# Reading a Nanobody Interface on an M23 Peptidase Domain

The target is a Peptidase M23 domain-containing protein from uncultured Candidatus Thioglobus sp., and the sequence below may be one domain of it. M23 peptidases are typically zinc enzymes that cut bacterial cell-wall peptides. The binder is a nanobody of 118 residues, numbered sequentially along the chain.

Target sequence: MSGKIVKNFSKNHLGLTFKTQSGQSVRAIRDGKVVYSGDKMKSHGKMIIIKHPLGFYSSYTQNQILKVTDGDEVSKGQIIAVTGKTPFYFEMKKFSSPINPLKYLK

Starting nanobody: QVQLQESGGGLVQAGGSLRLSCAASGTISGILAVGWYRQAPGKERELVAGISIEGTTAYADSVKSRFTISRDNAKNTVYLQMNSLKPEDTAVYYCAALSIERLGGNYWGQGTQVTVSS

Structure prediction before any mutation:
């Protein structure tokens, strides 16, 4: 997913908020394994969490459609979700530490 | 929600050892990873060691080879074995959990004091 970032990572915003239109493809940022795909947390909408090597996690939230399930292996650039009307929210962590995703999106 | 309780801190002579425990309770099925952190007076809190639910570990360079993170799934507890302790390891040690329930932040314990005397 490449969209315009409308809110950057900071102490008060532990991820990236994108300006997105409904129906845009959401892609995995790296190879990994899906550890969560669901909508159990209403505040996050439909979300995916992917575990990457070395304890990194990426979270893809506020989606309209989820295209992967728990346990799936994904490749960098694979379509994993489709955006909805709520702005797409993306964050990354190393173990439990929030990190700035911009360093890892290229 | 998740509650974390640290234990095992105390006063120890340089060169000594301590084992910290982080016991988790509550909605622990959503926990993806646990980290041990420390904060010395006047310094920022830093990650010391982390362990994922799948067992991947990582360590800060300053504690590599001296500290070992492990977990006991039956007890829902994560341990930090601290060997060859130095005065610069003196800090309050915290455990924190990454959970699907709280992506914008972590669940944190109350902290346990470790003091290493020379």
């Amino acid at each position: 997913m490449s969209g315009k970032i409308v809110k950057n990572f900071s102490k008060n915003h532990l991820g990236l908020t994108f300006k997105t239109q409904s129906g845009q493809s959401v892609r995995a940022i790296r190879d990994g394994k899906v550890v969560y795909s669901g909508d159990k947390m209403k505040s996050h909408g439909k979300m995916i969490i992917i575990k990457h090597p070395l304890g990194f996690y990426s979270s893809y939230t506020q989606n309209q459609i989820l295209k992967v399930t728990d346990g799936d292996e994904v490749s960098k650039g694979q379509i994993i979700a489709v955006t909805g009307k709520t702005p797409f929210y993306f964050e990354m962590k190393k173990f439990s530490s929030p990190i700035n995703p911009l360093k890892y999106l290229k | 929600q998740v509650q974390l309780q640290e234990s095992g801190g105390g006063l120890v002579q340089a060169g000594g050892s301590l084992r910290l425990s982080c016991a988790a309770s509550g909605t622990i099925s959503g926990i993806l990873a646990v980290g041990w952190y420390r904060q010395a007076p006047g310094k920022e809190r830093e990650l010391v060691a982390g362990i994922s639910i799948e067992g991947t570990t990582a360590y800060a360079d300053s504690v590599k080879s001296r500290f070992t993170i492990s977990r006991d799934n039956a007890k829902n507890t994560v341990y930090l074995q601290m060997n060859s302790l130095k005065p610069e390891d003196t800090a309050v040690y915290y455990c924190a959990a990454l959970s699907i329930e709280r992506l914008g932040g972590n669940y944190w314990g109350q902290g346990t004091q470790v003091t290493v005397s020379s």

No outcome here, and no structure either, comes from the bench: all of them are computed predictions.

## The starting pose

The starting nanobody lies across a strand-rich face of the target. In CDR1, L32 packs on target residues V35, I49 and Y57, while A33 rests on Y57 and F95. Y37, a framework residue, hydrogen-bonds to S96 and S97. In CDR2, E54 and T56 meet K51, and A58 touches F95. CDR3 supplies L98 against Y57, K93, F95 and S96, I100 against Y36 and I49, E101 against M41, L103 against H44 and M47, and N106 beside K93 and S96.

Each variant below changes the template, meaning the best design so far. A variant predicted to bind better becomes the new template; otherwise the template stays.

## CDR2 and the base of CDR3

Model output for S52T: unaltered predicted binding to the target. The template stays. S52, in CDR2, has only marginal contact with K51, Y57 and F95. The model gives no reliable placement for T52, but the mutation is small: threonine keeps the hydroxyl and adds one methyl group, which probably explains the neutral result.

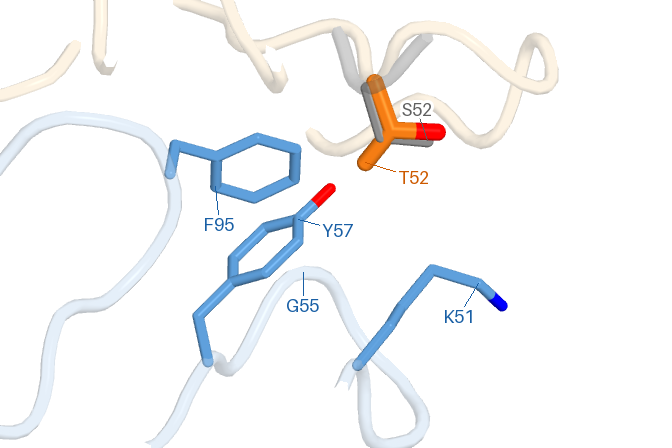
Close-up of S52T, with the old side chain gray, the new one orange, and target residues K51, G55, Y57 and F95 blue. Each close-up shows one of several predicted models, with close polar atoms joined by dashes; only those that persist from model to model count as bonds in the text.

The variant combining G50D, I51N and A96E is annotated as affinity-lowering, again a prediction, and is not carried forward. G50 and I51 in CDR2 lightly touch F95, and A96 in CDR3 lightly touches S96. No dependable bound pose emerges for the replacements. Charged or polar groups probably suit these tight spots poorly, but the three mutations cannot be separated.

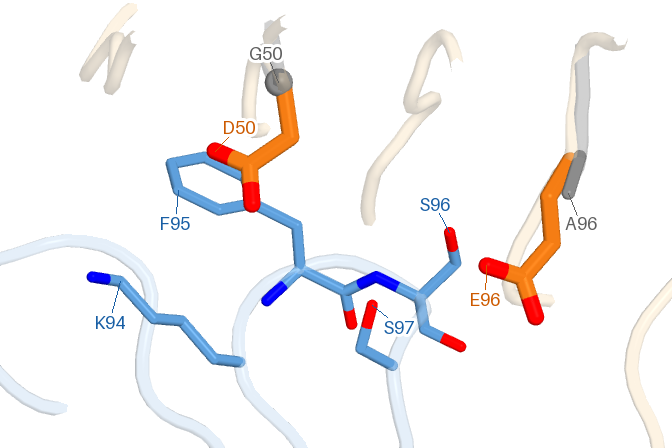
Close-up of G50D and A96E, laid onto the earlier design's pose, with target residues K94, F95, S96 and S97.

## CDR1 and its CDR3 neighbours

Owing to A33G, the modelled complex weakens, and the template is kept. A33 is a CDR1 residue whose methyl group packs on the aromatic residues Y57 and F95. Glycine has no side chain to offer them, and the model finds no trustworthy pose for it. As a single mutation, this one can be read directly: the small hydrophobic contact appears to matter.

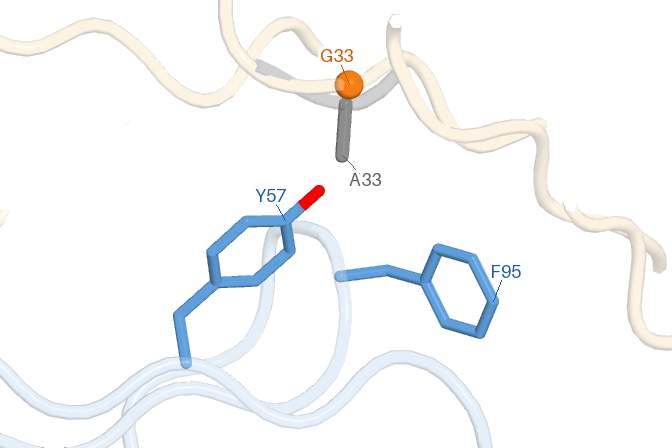
Close-up of A33G, with target residues Y57 and F95.

If this binder is edited by A97G and L98I together, it is predicted to bind the target less strongly, so the template does not change. A97 only grazes S96, whereas L98 packs on Y57, K93, F95 and S96. The new contacts cannot be read with confidence. Isoleucine is as hydrophobic as leucine but differently branched, so shape may be the problem, though A97G could contribute.

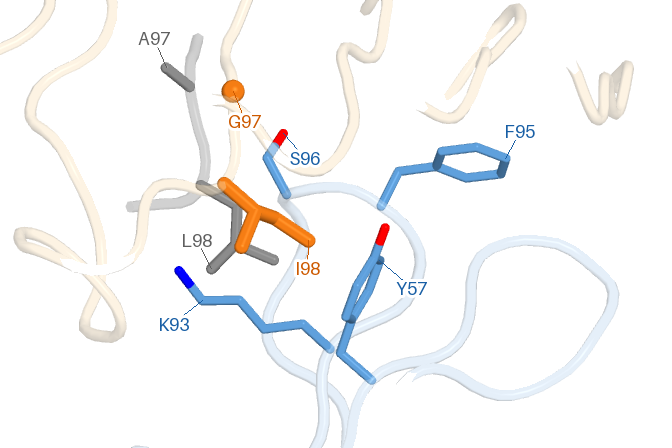
Close-up of L98I and A97G, with target residues Y57, K93, F95 and S96.

Introducing G35R, I100K and N106H is predicted to lower binding to the target, and the set is dropped. G35 sits lightly against S96, I100 packs on Y36 and I49, and N106 hydrogen-bonds to K93 and to the backbone of S96. The variant's own contacts stay unresolved. One likely cost is lysine's charge where I100 meets hydrophobic surface, but the other two mutations may share the blame.

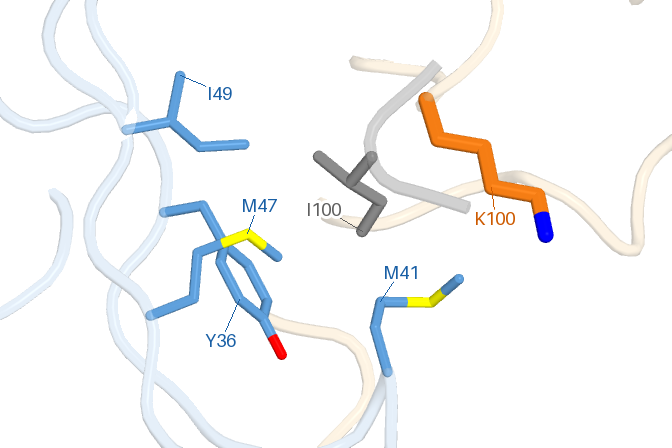
Close-up of I100K, with target residues Y36, M41, M47 and I49.

Tried L32F with A97G; binding to the target rises, per model, and this variant becomes the template. F32 keeps all of L32's contacts: packing on V35, I49 and Y57, and a backbone hydrogen bond to Y57. G97 still just brushes S96. Elsewhere, I100 gains K40 and M41, while N106 loses its hydrogen bond to K93. Phenylalanine's larger aromatic surface may help beside Y57, but the pair is not separated.

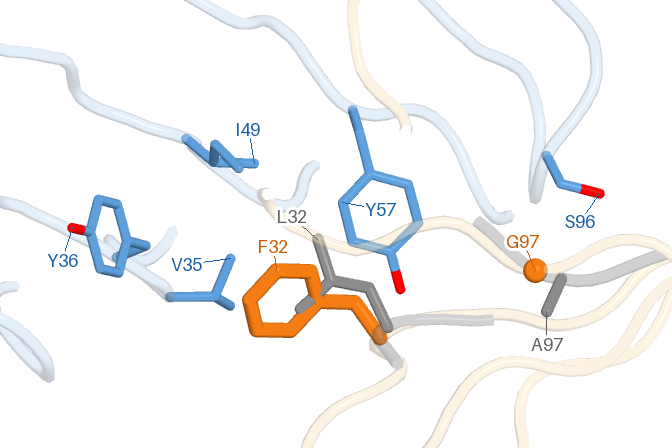
Close-up of L32F and A97G, with target residues V35, Y36, I49, Y57 and S96.

## CDR2 opposite F95

Model output for A58P: strongly impaired predicted binding to the target. The template stands. A58, in CDR2, packs on F95, and the model cannot settle where P58 goes. Proline is still small and hydrophobic, so lost greasiness is an unlikely cause; its rigid ring, which restricts the backbone, is a likelier one.

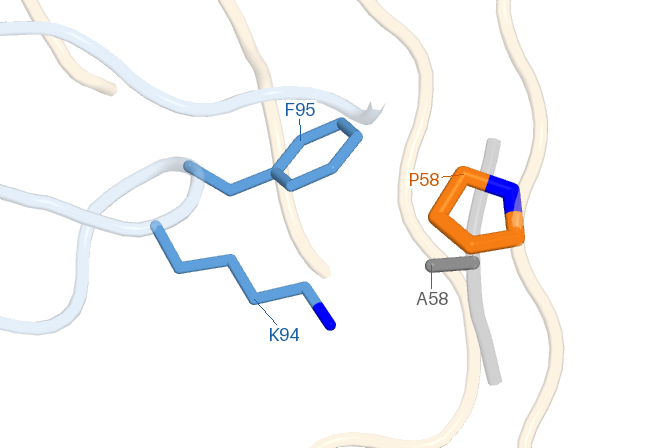
Close-up of A58P, with target residues K94 and F95.

The variant joining S52T, G97A and E101D is annotated as strongly affinity-lowering, by prediction, and is set aside. S52 and G97 make only slight contacts, with K51, Y57 and F95 and with S96 respectively. E101, in CDR3, packs on M41. Aspartate keeps the charge of glutamate but is one carbon shorter, so it may reach M41 less well. With no confident pose and three mutations at once, that remains a suspicion.

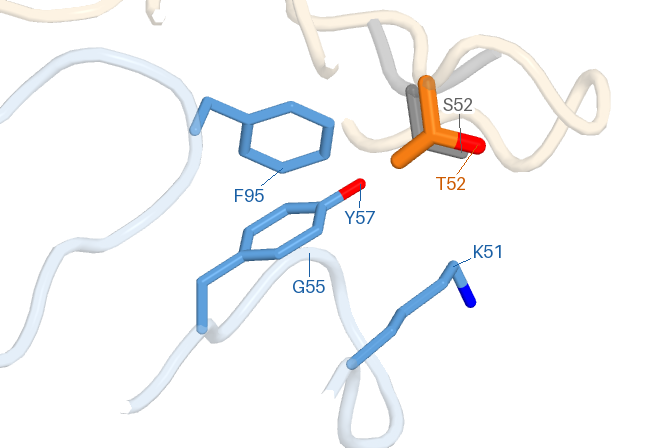
Close-up of S52T, with target residues K51, G55, Y57 and F95.

## CDR3 from H44 to K93

Owing to L103V, the modelled complex strengthens, and V103 enters the template. L103 packs on H44, M47 and S59. V103 keeps those three, adds E91, and makes a backbone hydrogen bond to H44. This is a single mutation, so the gain belongs to it. The smaller valine probably lets the loop sit closer here.

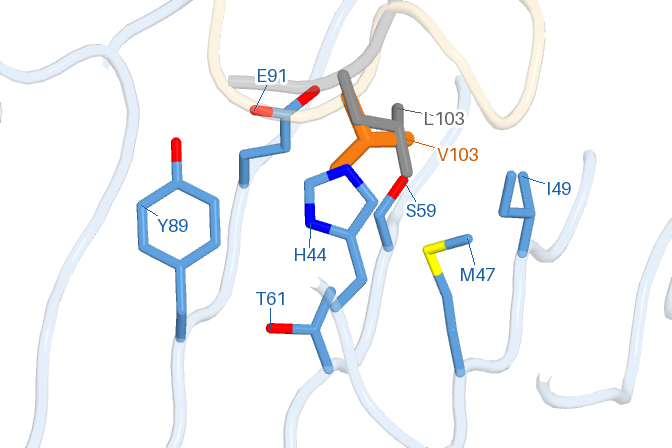
Close-up of L103V, with target residues H44, M47, I49, S59, T61, Y89 and E91.

If this binder is edited by V34T and L98F, it is predicted to bind the target more strongly, and both mutations are carried forward. V34, in CDR1, has slight contact with F95 and S96; T34 retains only the touch on F95. L98 packs on Y57 and K93, and F98 adds I49 and S96. The broader aromatic side chain is the likelier source of the gain, though V34T is not tested alone.

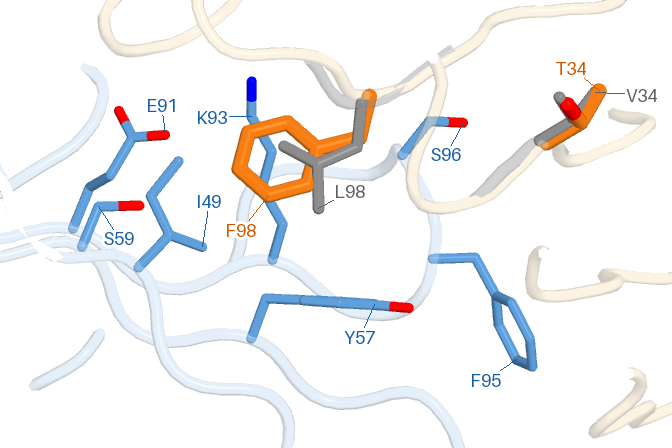
Close-up of L98F and V34T, with target residues I49, Y57, S59, E91, K93, F95 and S96.

Introducing G105S is predicted to leave binding to the target intact, and the template is unchanged. G105, late in CDR3, hydrogen-bonds to K93 through its backbone, and S105 does the same. Because the contact does not depend on the side chain, a small polar addition is plausibly neutral.

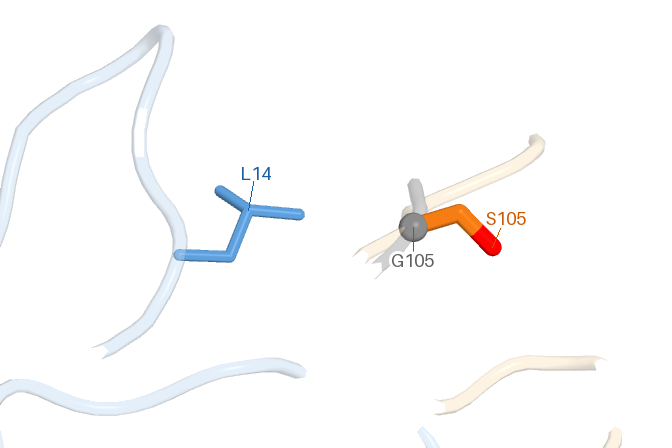
Close-up of G105S, with target residue L14.

Tried G97A, R102N and G105K; binding to the target rises, per model, and the trio joins the template. A97 still brushes S96, and both N102 and K105 preserve the backbone hydrogen bonds to K93. T56 gains packing on L54, while Y37 loses its hydrogen bond to the backbone of S96 and I100 loses K40. These contacts do not explain the improvement, and no single mutation can claim it.

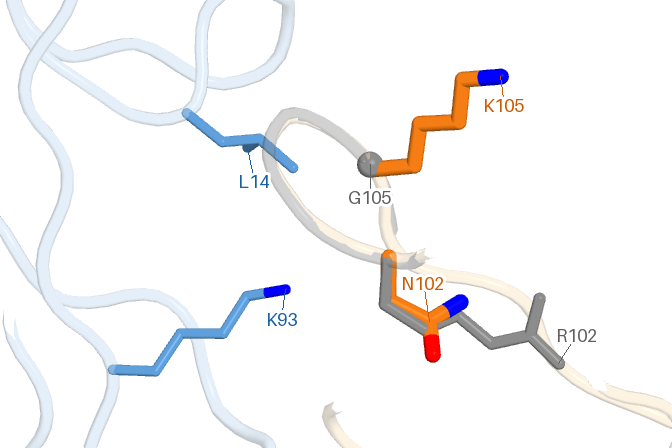
Close-up of G105K and R102N, with target residues L14 and K93.

## K51, H44 and the centre of the site

Model output for E54N with V103L: strongly impaired predicted binding to the target. The template holds. E54, in CDR2, packs on K51, and N54 still does, but without a negative charge to set against the lysine. L103 gives up V103's packing on S59 and E91 and its backbone hydrogen bond to H44, gaining I49 and a backbone hydrogen bond to K93. Lost charge pairing is a plausible part of the cost, alongside the larger leucine.

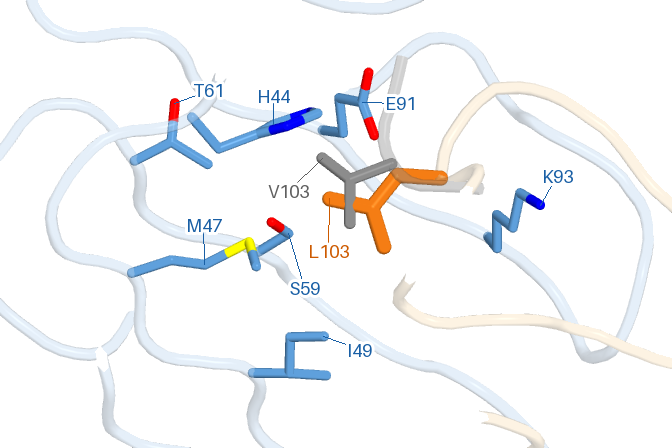
Close-up of V103L, with target residues H44, M47, I49, S59, T61, E91 and K93.

The variant with F98L and V103L is annotated as strongly affinity-lowering, once more a prediction, and is not kept. F98 packs on I49, Y57, K93 and S96; L98 holds only Y57 and K93. L103 retains V103's packing on H44, M47, S59 and E91 but not its backbone hydrogen bond to H44. The smaller surface at position 98 probably hurts, though the mutations act together.

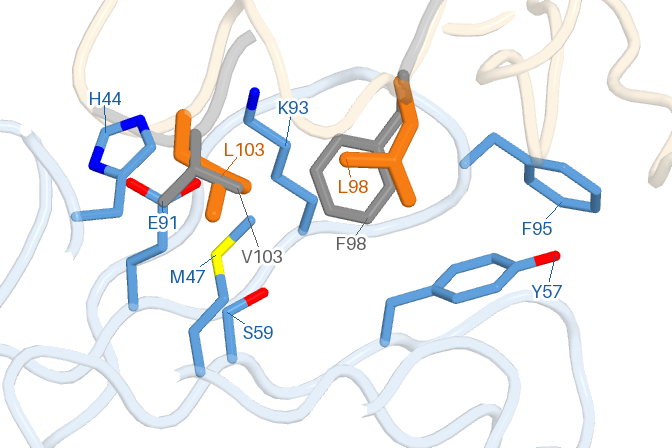
Close-up of V103L and F98L, with target residues H44, M47, Y57, S59, E91, K93 and F95.

Owing to S52R and K105R, the modelled complex weakens greatly, and the template remains. S52 packs on F95, and K105 makes a backbone hydrogen bond to K93. Neither arginine gets a confident placement. At position 52, a long charged side chain replaces a very small one, so crowding is a reasonable inference, but the pair leaves it unproven.

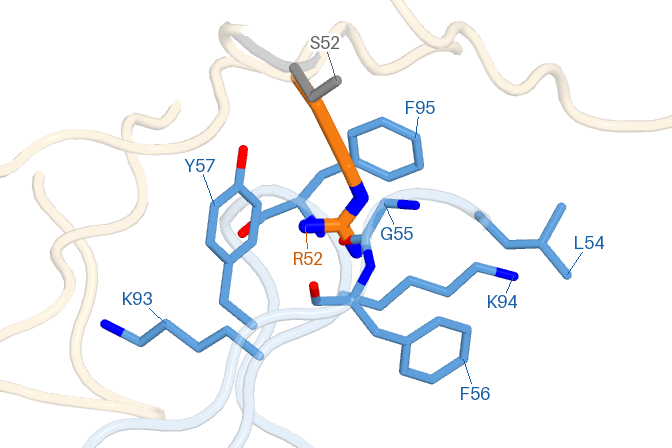
Close-up of S52R, laid onto the earlier design's pose, with target residues L54, G55, F56, Y57, K93, K94 and F95.

If this binder is edited by T57H, V103A and N106R, it is predicted to bind the target far less strongly; the template stays put. T57 barely meets F95, V103 packs on H44, M47, S59 and E91, and N106 packs on P98. The model yields no reliable replacement contacts. Alanine offers less surface than valine, which may leave the H44 and M47 region underfilled, but three mutations share the result.

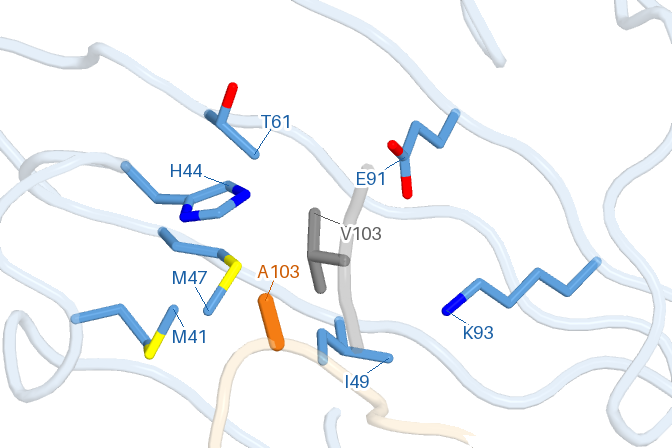
Close-up of V103A, with target residues M41, H44, M47, I49, T61, E91 and K93.

## Hydrophobic contacts and the CDR2 edge

Introducing F98L and I100L is predicted to lower binding to the target sharply, and neither is adopted. L98 again loses F98's contacts with I49 and S96. I100 packs on Y36, M41 and M47; L100 keeps Y36 and M41 but exchanges M47 for K40. Both replacements are hydrophobic, so greasiness alone seems insufficient, and size and shape probably count too.

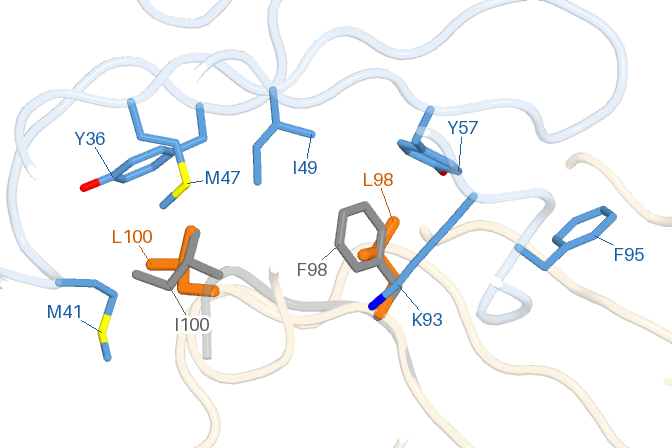
Close-up of I100L and F98L, with target residues Y36, M41, M47, I49, Y57, K93 and F95.

Tried A58G; binding to the target holds steady, per model, and the template is unchanged. A58 packs on F95, and G58 only skims it. K105 also loses its backbone hydrogen bond to K93. The alanine methyl group therefore seems dispensable here, which fits the idea that proline's rigidity, not a missing contact, is what position 58 resists.

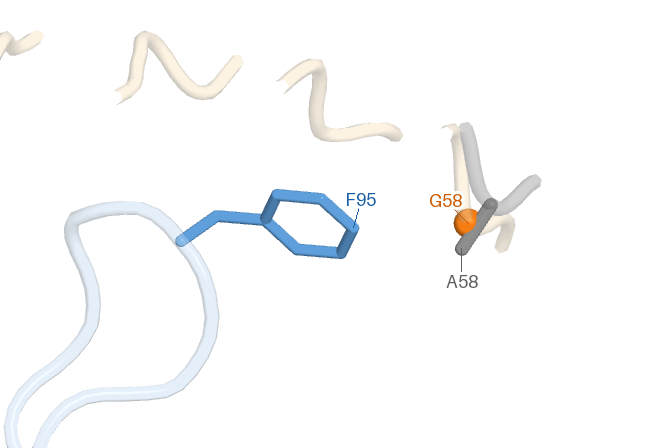
Close-up of A58G, with target residue F95.

Model output for G30L, S52T and K105R: improved predicted binding to the target. All three enter the template. Position 30, in CDR1, has no steady target contact before or after. T52 packs on Y57 as well as F95, whereas S52 packs on F95 alone. R105 only grazes L14 and K93, without K105's backbone hydrogen bond. Threonine's extra methyl group may help, but the contacts do not settle which mutation matters.

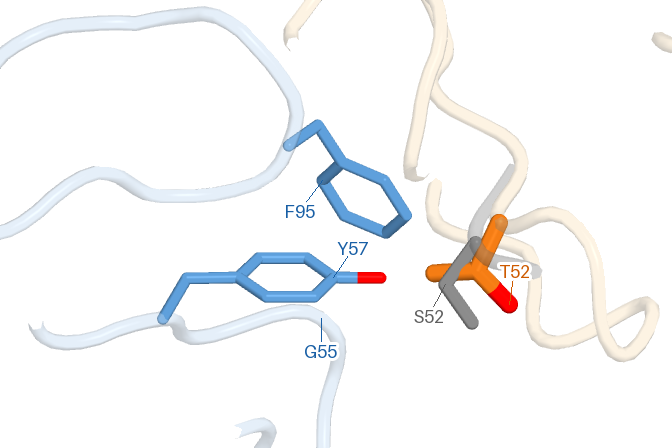
Close-up of S52T, with target residues G55, Y57 and F95.

The template at this point is the overall best design, predicted to bind far better than the starting nanobody.

Final nanobody: QVQLQESGGGLVQAGGSLRLSCAASGTISLIFATGWYRQAPGKERELVAGITIEGTTAYADSVKSRFTISRDNAKNTVYLQMNSLKPEDTAVYYCAAFSIENVGRNYWGQGTQVTVSS

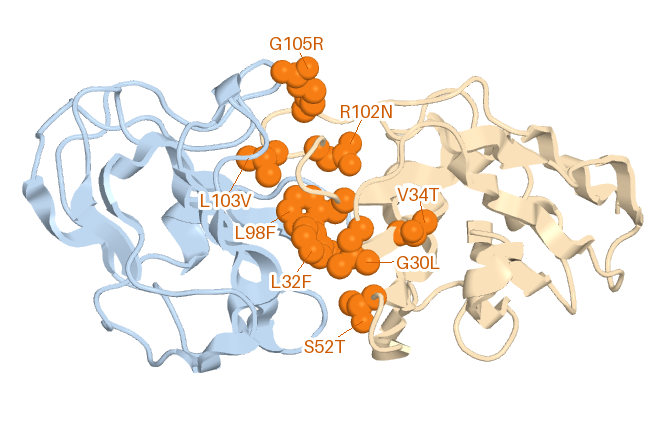
The whole final complex, with the target pale blue, the binder pale orange, and side chains that differ from the start shown as orange spheres.

## What this target wants from a binder

The predictions favor a hydrophobic core flanked by polar and charged contacts. Around target residues V35, I49 and Y57, the final design uses aromatic side chains, F32 and F98. Leucine at 98 appears only in losing pairs once phenylalanine is in place, so that preference is likely but not isolated. I100 covers Y36, M41 and M47; lysine and leucine there both occur in weaker combinations.

Near H44 and M47, valine at 103 is the best-supported choice, since L103V improves the prediction alone. Near F95, small residues suit the binder: alanine is preferred to glycine at 33, while 58 accepts either but not proline. Position 52 tolerates serine or threonine, and arginine there is suspect.

At the edges, E54 forms a predicted salt bridge with K51, so a negative charge is worth keeping. Y37 and N106 supply polar contacts to S96, with Y37 also reaching S97 and N106 reaching K93. Position 105 accepts several side chains.

The predictions therefore advise filling the hydrophobic centre with well-shaped side chains, keeping the F95 edge small, and avoiding charge in the core or rigidity at 58. Where mutations were only tested together, the lesson is a lead to test singly.